A lysine on a helix, with acidic and hydrophobic residues nearby, marks the site considered here on the OTU domain of the RNA replication protein of Citrus leprosis virus C. The binder is a nanobody of 118 residues.

Target sequence: LTVIQVPGDGNCLYYCFVKACLYRGISVCDLKSRLRDSPYFLEVAKLARDAGEDEFLDSLERDGVYGNKFTLILISKTFNVNICVHLKGGRELITHFISNKGSRFIHLQLEHSHYSLLVPC

Starting nanobody: ELQLVESGGGLVQAGGSLTVSCAASGFTISVVYMGWSRQAPGKERELVAYIEPDGTLGYEDTVKGRFTISRDNAKNTLYLQMNSLKPEDTAMYYCARENLRGFRFAYWGQGTQVTVSG

Predicted structure:
């Protein structure tokens, strides 16, 4: 797998999905707008609220606020994709899988809160 | 405010049983990954059991079959039932919750000591 570099700001999670070409000609701002309009938005927002975290909603509404696991769950449900998160920054690589019914897989690397897109060589 | 409070540790003879508890506040334990880790003196903290929101369980190989993780959602409390305890199970036991940004487990409590003699 090859690492695709994305800007190291609070939008890195979203840049990965823009780079993965989930739909053509789409900015981070447009991706966030589509996620806010997702039929799954209220369901995932309720899970985030029950988990006691505040960043899910802020990230979708404000530029530069980091996305998190609930952001990934919403993307997976909205676009019907599976997401594999490969943790890096320790001695062992740990993979976390967010599954859906679709056949498409998006692979991400996570290191010290920075997401990068992983693509086949 | 997110809080995890461990309790129920103590001294127990080898072959014995003990249950430790973790009372959570500030969030609902059934919507996130929860787990138990332990740390013996001079060793790194190791995850021994976890439970997913859907109830899927995982165990470290050396405790499989002897330890049971469970939760009581009405009490917002996580449990670890430990049977057939061995001296090598002696450690400080910590309740953990997944870090939603980093996916690694994070720790907020002081832990509860389990000491297995004999």
């Amino acid at each position: 797998l090859t690492v695709i570099q994305v800007p190291g700001d609070g939008n890195c999670l979203y840049y990965c999905f823009v780079k993965a070409c989930l739909y053509r000609g789409i900015s981070v701002c447009d991706l966030k707008s589509r996620l806010r309009d997702s039929p799954y938005f209220l369901e995932v927002a309720k899970l985030a609220r029950d988990a006691g975290e505040d960043e899910f909603l802020d990230s979708l509404e404000r530029d530069g606020v980091y996305g998190n696991k609930f952001t990934l769950i919403l993307i997976s449900k909205t676009f019907n994709v599976n997401i594999c998160v490969h943790l890096k920054g320790g001695r062992e690589l740990i993979t976390h899988f967010i599954s859906n019914k679709g056949s498409r897989f998006i692979h991400l690397q996570l290191e010290h809160s920075h997401y990068s897109l992983l693509v086949p060589c | 405010e997110l809080q995890l409070v461990e309790s129920g540790g103590g001294l127990v003879q080898a072959g014995g049983s003990l249950t430790v508890s973790c009372a959570a506040s500030g969030f609902t334990i059934s919507v996130v990954y929860m787990g138990w880790s332990r740390q013996a003196p001079g060793k790194e903290r190791e995850l021994v059991a976890y439970i997913e929101p859907d109830g899927t369980l995982g165990y470290e190989d050396t405790v499989k079959g002897r330890f049971t993780i469970s939760r009581d959602n009405a009490k917002n409390t996580l449990y670890l039932q430990m049977n057939s305890l061995k001296p090598e199970d002696t450690a400080m036991y910590y309740c953990a919750r997944e870090n939603l940004r980093g996916f690694r487990f994070a720790y907020w409590g002081q832990g509860t000591q389990v000491t297995v003699s004999g």

Every interface here is generated by a model, and every effect on binding is predicted from those structures, not measured. Numbering runs sequentially along each chain, not by an antibody scheme.

The lysine is target K69, which binder E98, L100 and F103 reach from CDR3, while CDR1 lies against target D50 and A51. Each step makes substitutions in the incumbent, the best binder so far.

## Step 1: Y33N and F103P

Y33 in CDR1 grazes target K69, while F103 rests against target K69, L72, V85, L87, H96 and L110. Introducing Y33N and F103P is predicted to leave binding about intact, and the incumbent stays.

N33 still grazes the lysine, but P103 gives up the ring's contacts and only brushes target I94. Binder R104 shifts from target L87 to L93, so rearrangement may offset the loss.

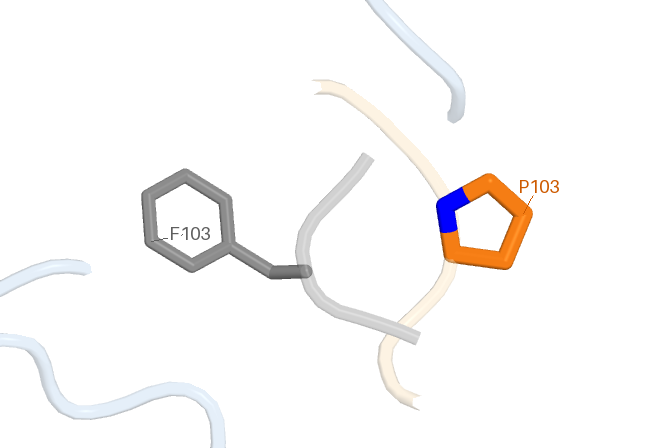
F103P, with the old binder laid onto the new pose, the old side chain gray and the new orange; target residues, otherwise blue, are too distant to draw. In every panel, a dashed line is a polar contact in that particular model; the text follows the consensus of the predictions, so the two can differ.

## Step 2: T56S

T56 in CDR2 has no stable contact with the target. T56S yields a binder computed to be equivalent to the incumbent and is not kept. Serine makes no stable contact either, so the lost methyl group probably matters little.

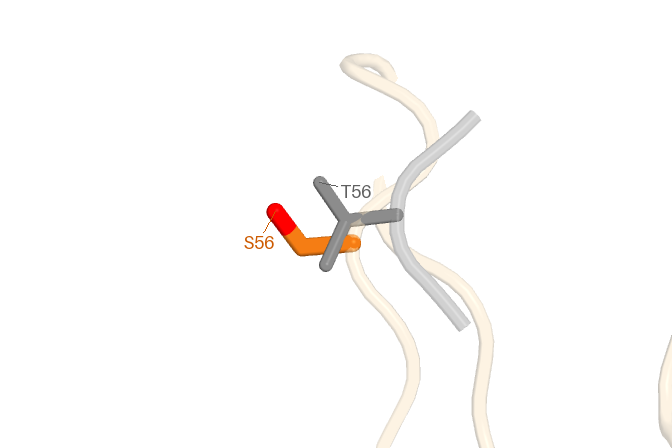
T56S, with no target residue near enough to draw.

## Step 3: T28K and R101K

T28 in CDR1 lies against target D50, their backbones hydrogen bonded. R101 in CDR3 forms a salt bridge with target E55 and touches target Y66. Following T28K and R101K, the nanobody is expected to bind about as strongly as before, and the pair is set aside.

K28 adds a salt bridge to target D50 but approaches the like charge of target K46. K101 keeps its salt bridge and loses the tyrosine contact. A small gain and a small loss may cancel.

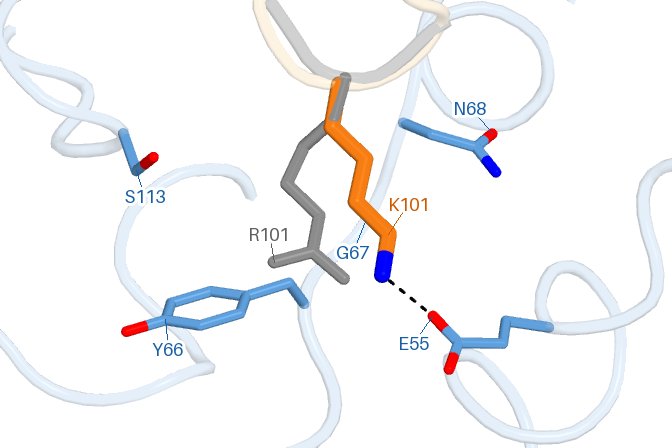
R101K with target E55, Y66, G67, N68 and S113.

## Step 4: L57I and R104P

L57 in CDR2 makes no lasting contact, and R104 in CDR3 leans on target L87. Compared with the incumbent, L57I with R104P produces looser predicted binding, so neither is kept.

I57 remains uninvolved and P104 retains the leucine contact, but binder L100 loses its packing against target K69. Proline may distort CDR3, although the pair does not isolate it.

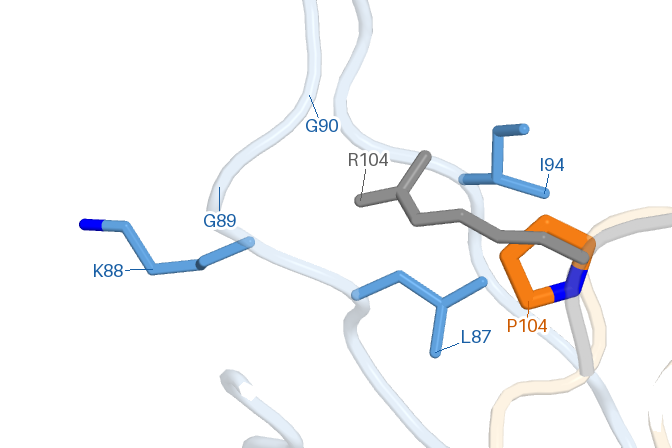
R104P with target L87, K88, G89, G90 and I94.

## Step 5: F103W

F103 occupies the largely hydrophobic patch around target V85, L87 and L110. Swap in F103W and the nanobody ends up a weaker binder in the prediction, so phenylalanine stays.

Tryptophan keeps the old contacts, reaches target I98, and hydrogen bonds to target Y115 and, through its backbone, target H96. These contacts do not explain the decline. The larger ring may fit only with strain.

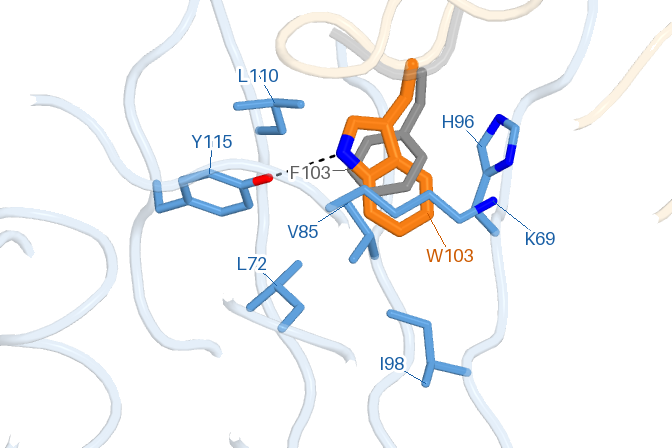
F103W with target K69, L72, V85, H96, I98, L110 and Y115.

## Step 6: T28K

T28, which meets target D50 through packing and a backbone hydrogen bond, now changes alone. Introducing T28K is predicted to raise binding slightly, and this variant becomes the incumbent.

Lysine preserves both interactions and adds a salt bridge to the aspartate. Repulsion from nearby target K46 may limit the benefit.

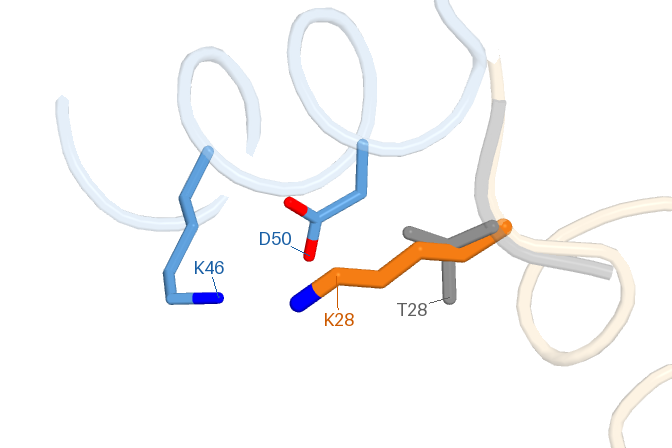
T28K with target K46 and D50.

## Step 7: R104L

In this incumbent, R104 touches target L87 and hydrogen bonds to the backbone of target K88. R104L yields a binder of equivalent modelled strength and is not adopted.

L104 sits against target L87 and E92, and binder F105 also meets that glutamate. New packing may compensate for the hydrogen bonds lost here and at binder F103.

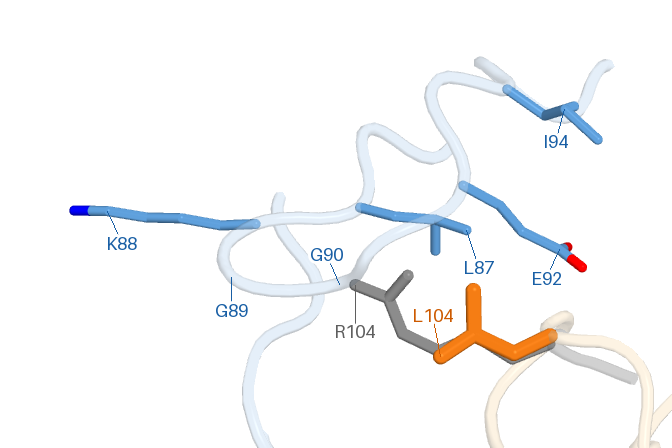
R104L with target L87, K88, G89, G90, E92 and I94.

## Step 8: R101P

R101 pairs with target E55 and rests on target Y66. Following R101P, the nanobody is predicted to bind far more weakly, and arginine stays.

P101 loses both partners and merely skims target N68, L110 and Y115. Next door, binder L100 loses its contact with target E53 and its backbone hydrogen bond with target K69. Proline restricts backbone geometry, so the damage probably comes from reshaping the loop.

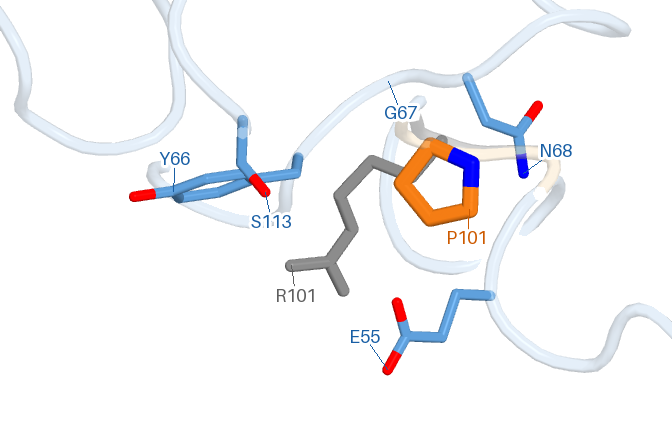
R101P with target E55, Y66, G67, N68 and S113.

## Step 9: F27W

F27 in CDR1 lies against target A51. Compared with the incumbent, F27W produces equivalent computed binding and is not retained.

W27 touches the same alanine, which presumably offers little extra surface to a larger ring. Elsewhere, binder Y33 gains target I94, while binder F103 trades target L87 and H96 for T95.

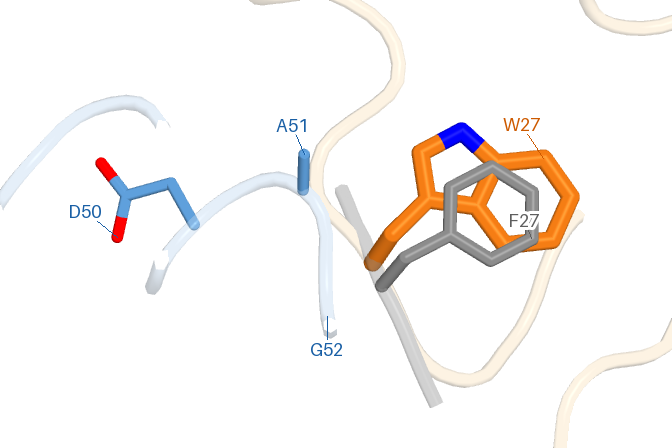
F27W with target D50, A51 and G52.

## Step 10: R101F

R101 again starts with target E55 and Y66 as partners. Swap in R101F and the nanobody is expected to bind much like the incumbent, which stays.

The ring spreads over target E55, Y66, G67 and N68. Packing can apparently replace the salt bridge, which supports reading the proline result as a backbone effect.

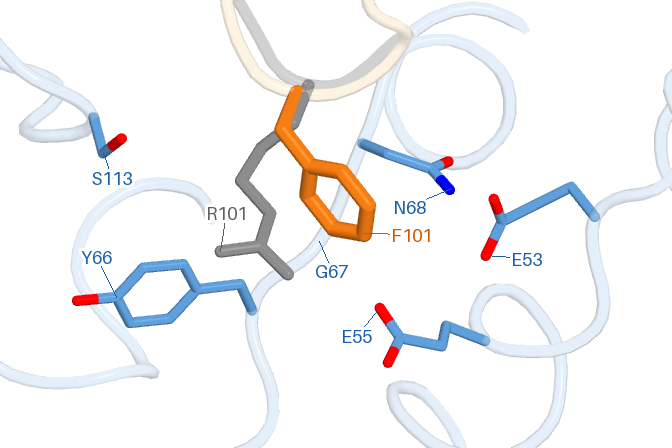
R101F with target E53, E55, Y66, G67, N68 and S113.

## Step 11: F27Y

The partner of binder F27 is still target A51. Introducing F27Y leaves predicted binding essentially intact, and the incumbent is unchanged. Tyrosine covers the same alanine and finds no hydrogen bond on the target, suggesting that the aromatic rings are interchangeable here.

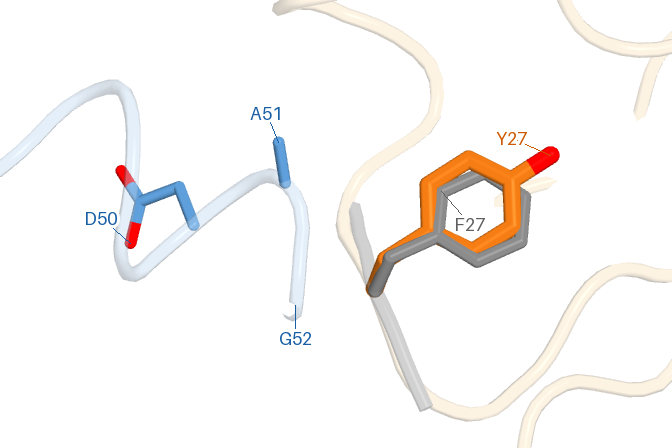
F27Y with target D50, A51 and G52.

## Step 12: E52K and F103L

E52 in CDR2 has no steady partner. F103 fills the hydrophobic patch, its backbone hydrogen bonded to target H96. Together, E52K and F103L yield a tighter predicted binder, and both are carried forward.

K52 only brushes target I94 and T95. L103 keeps packing against target K69, V85, H96 and L110 but loses the hydrogen bond and target L72 and L87. Binder Y33 and framework L47 now meet target I94. A smaller side chain may let the nanobody settle better, or the charge reversal may help; neither can be credited alone.

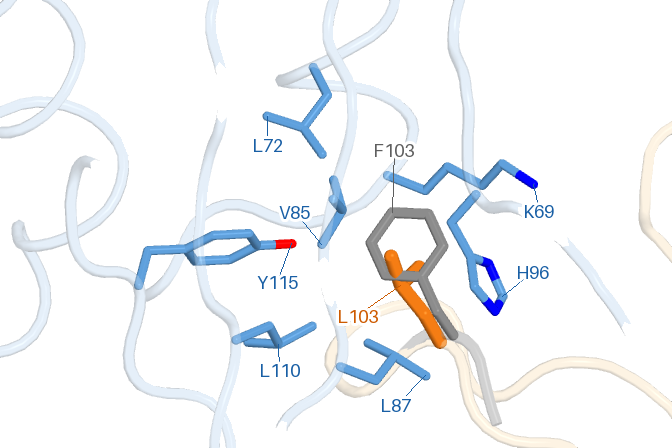
F103L with target K69, L72, V85, L87, H96, L110 and Y115.

## Step 13: G26Y

G26 in CDR1 makes glancing contact with target G52. Following G26Y, the nanobody is modelled to bind about as strongly as before, so glycine stays. The tyrosine also just grazes that residue, and its ring probably faces solvent.

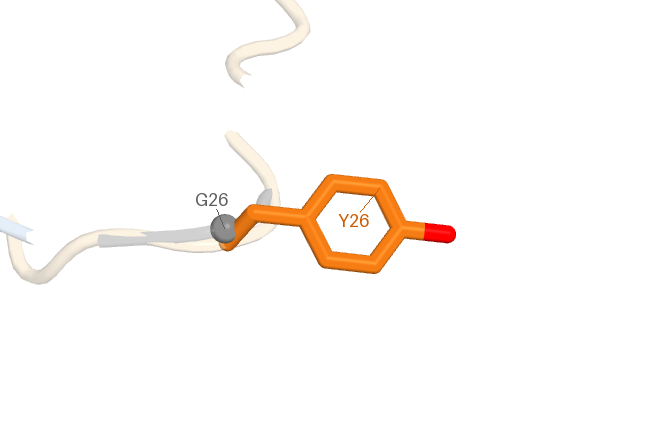
G26Y, with no target residue near enough to draw.

## Step 14: E98Q and R104H

E98 lies against target K69 in a salt bridge. R104 now touches target L87, hydrogen bonds to the backbones of target K88 and G89, and pairs with target E92. Compared with the incumbent, E98Q with R104H probably produces looser predicted binding, and the pair is dropped.

Q98 hydrogen bonds to target K69 and H96, while H104 scarcely reaches target L87 and E92. Losing both salt bridges is a plausible cause, but their shares are unknown.

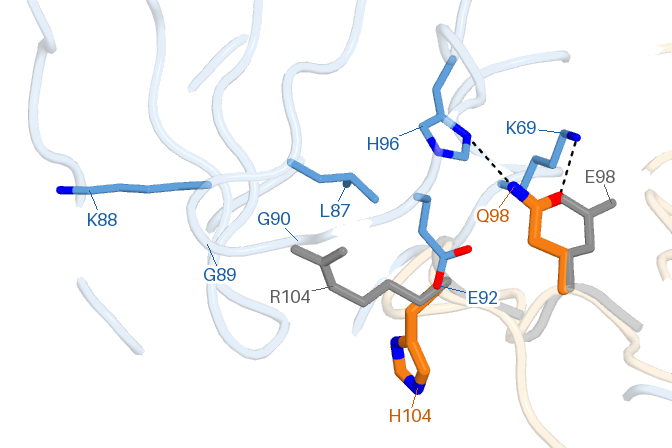
R104H and E98Q with target K69, L87, K88, G89, E92 and H96.

## Step 15: K28R and R104T

K28 forms a salt bridge with target D50, and R104 engages the target stretch from L87 to E92. Swap in K28R and R104T and computed binding ends up much like that of the incumbent, which stays.

R28 keeps the packing and backbone hydrogen bond without the salt bridge, and T104 makes only faint contact. The contacts do not explain why these losses cost so little. The result does hint that E98Q mattered in the previous step.

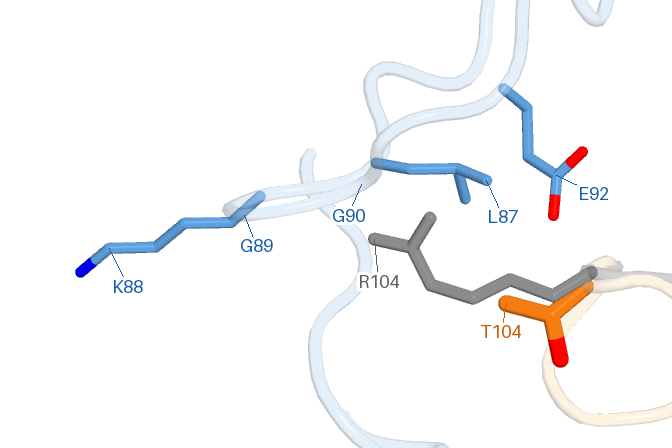
R104T with target L87, K88, G89, G90 and E92.

## Step 16: G102T

G102 in CDR3 lightly touches target L87 and L110. Introducing G102T is expected to raise binding slightly, and it joins the incumbent.

T102 rests against target H112, and binder L100 regains its packing with target K69. The branched side chain may both fill a gap and steady the loop.

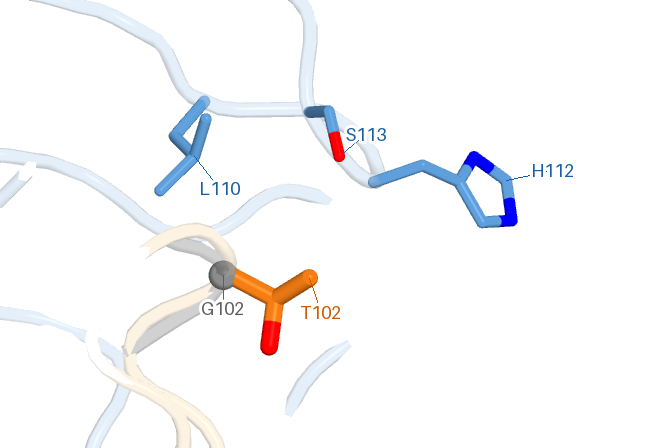
G102T with target L110, H112 and S113.

## Step 17: G26K and R101Q

G26 grazes target G52, while R101 pairs with target E55 and contacts target Y66 and S113. G26K with R101Q yields a binder predicted to match the incumbent, and neither is kept.

K26 remains peripheral. Q101 hydrogen bonds to target E55 and still touches target Y66, again suggesting that this position needs no charge.

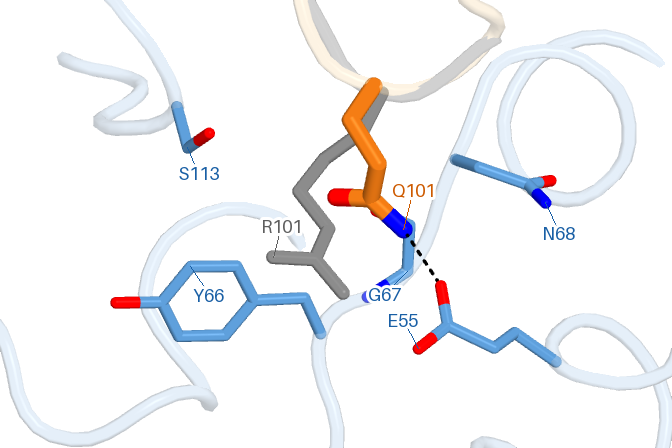
R101Q with target E55, Y66, G67, N68 and S113.

## What the target wants

The best design carries T28K, E52K, G102T and F103L. Its interface is modelled with confidence, and its predicted binding is far better than that of the start.

Final nanobody: ELQLVESGGGLVQAGGSLTVSCAASGFKISVVYMGWSRQAPGKERELVAYIKPDGTLGYEDTVKGRFTISRDNAKNTLYLQMNSLKPEDTAMYYCARENLRTLRFAYWGQGTQVTVSG

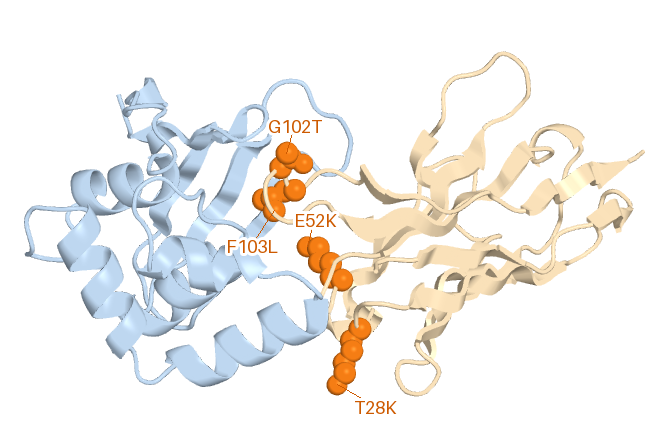
The whole final complex, with the target pale blue, the binder pale orange and the side chains that differ from the start as orange spheres.

The predictions favor an interface carried by CDR3 around target K69. Binder E98 supplies a complementary charge and L100 supplies packing and a backbone hydrogen bond, though neither is varied alone. Threonine is slightly preferred at binder position 102. Leucine at 103 suits the hydrophobic patch, at least alongside lysine at 52. Position 101 appears to accept charged, polar or aromatic side chains that reach target E55, and 104 tolerates several replacements for arginine.

In CDR1, the predictions slightly favor lysine over threonine at 28, beside target D50, and accept any of the tested rings at 27, against target A51. They disfavor tryptophan at 103, proline at 101 above all, and possibly proline at 104 or loss of the acid at 98. Overall, they appear to reward keeping the CDR3 backbone seated against the target's lysine more than adding bulk or contacts.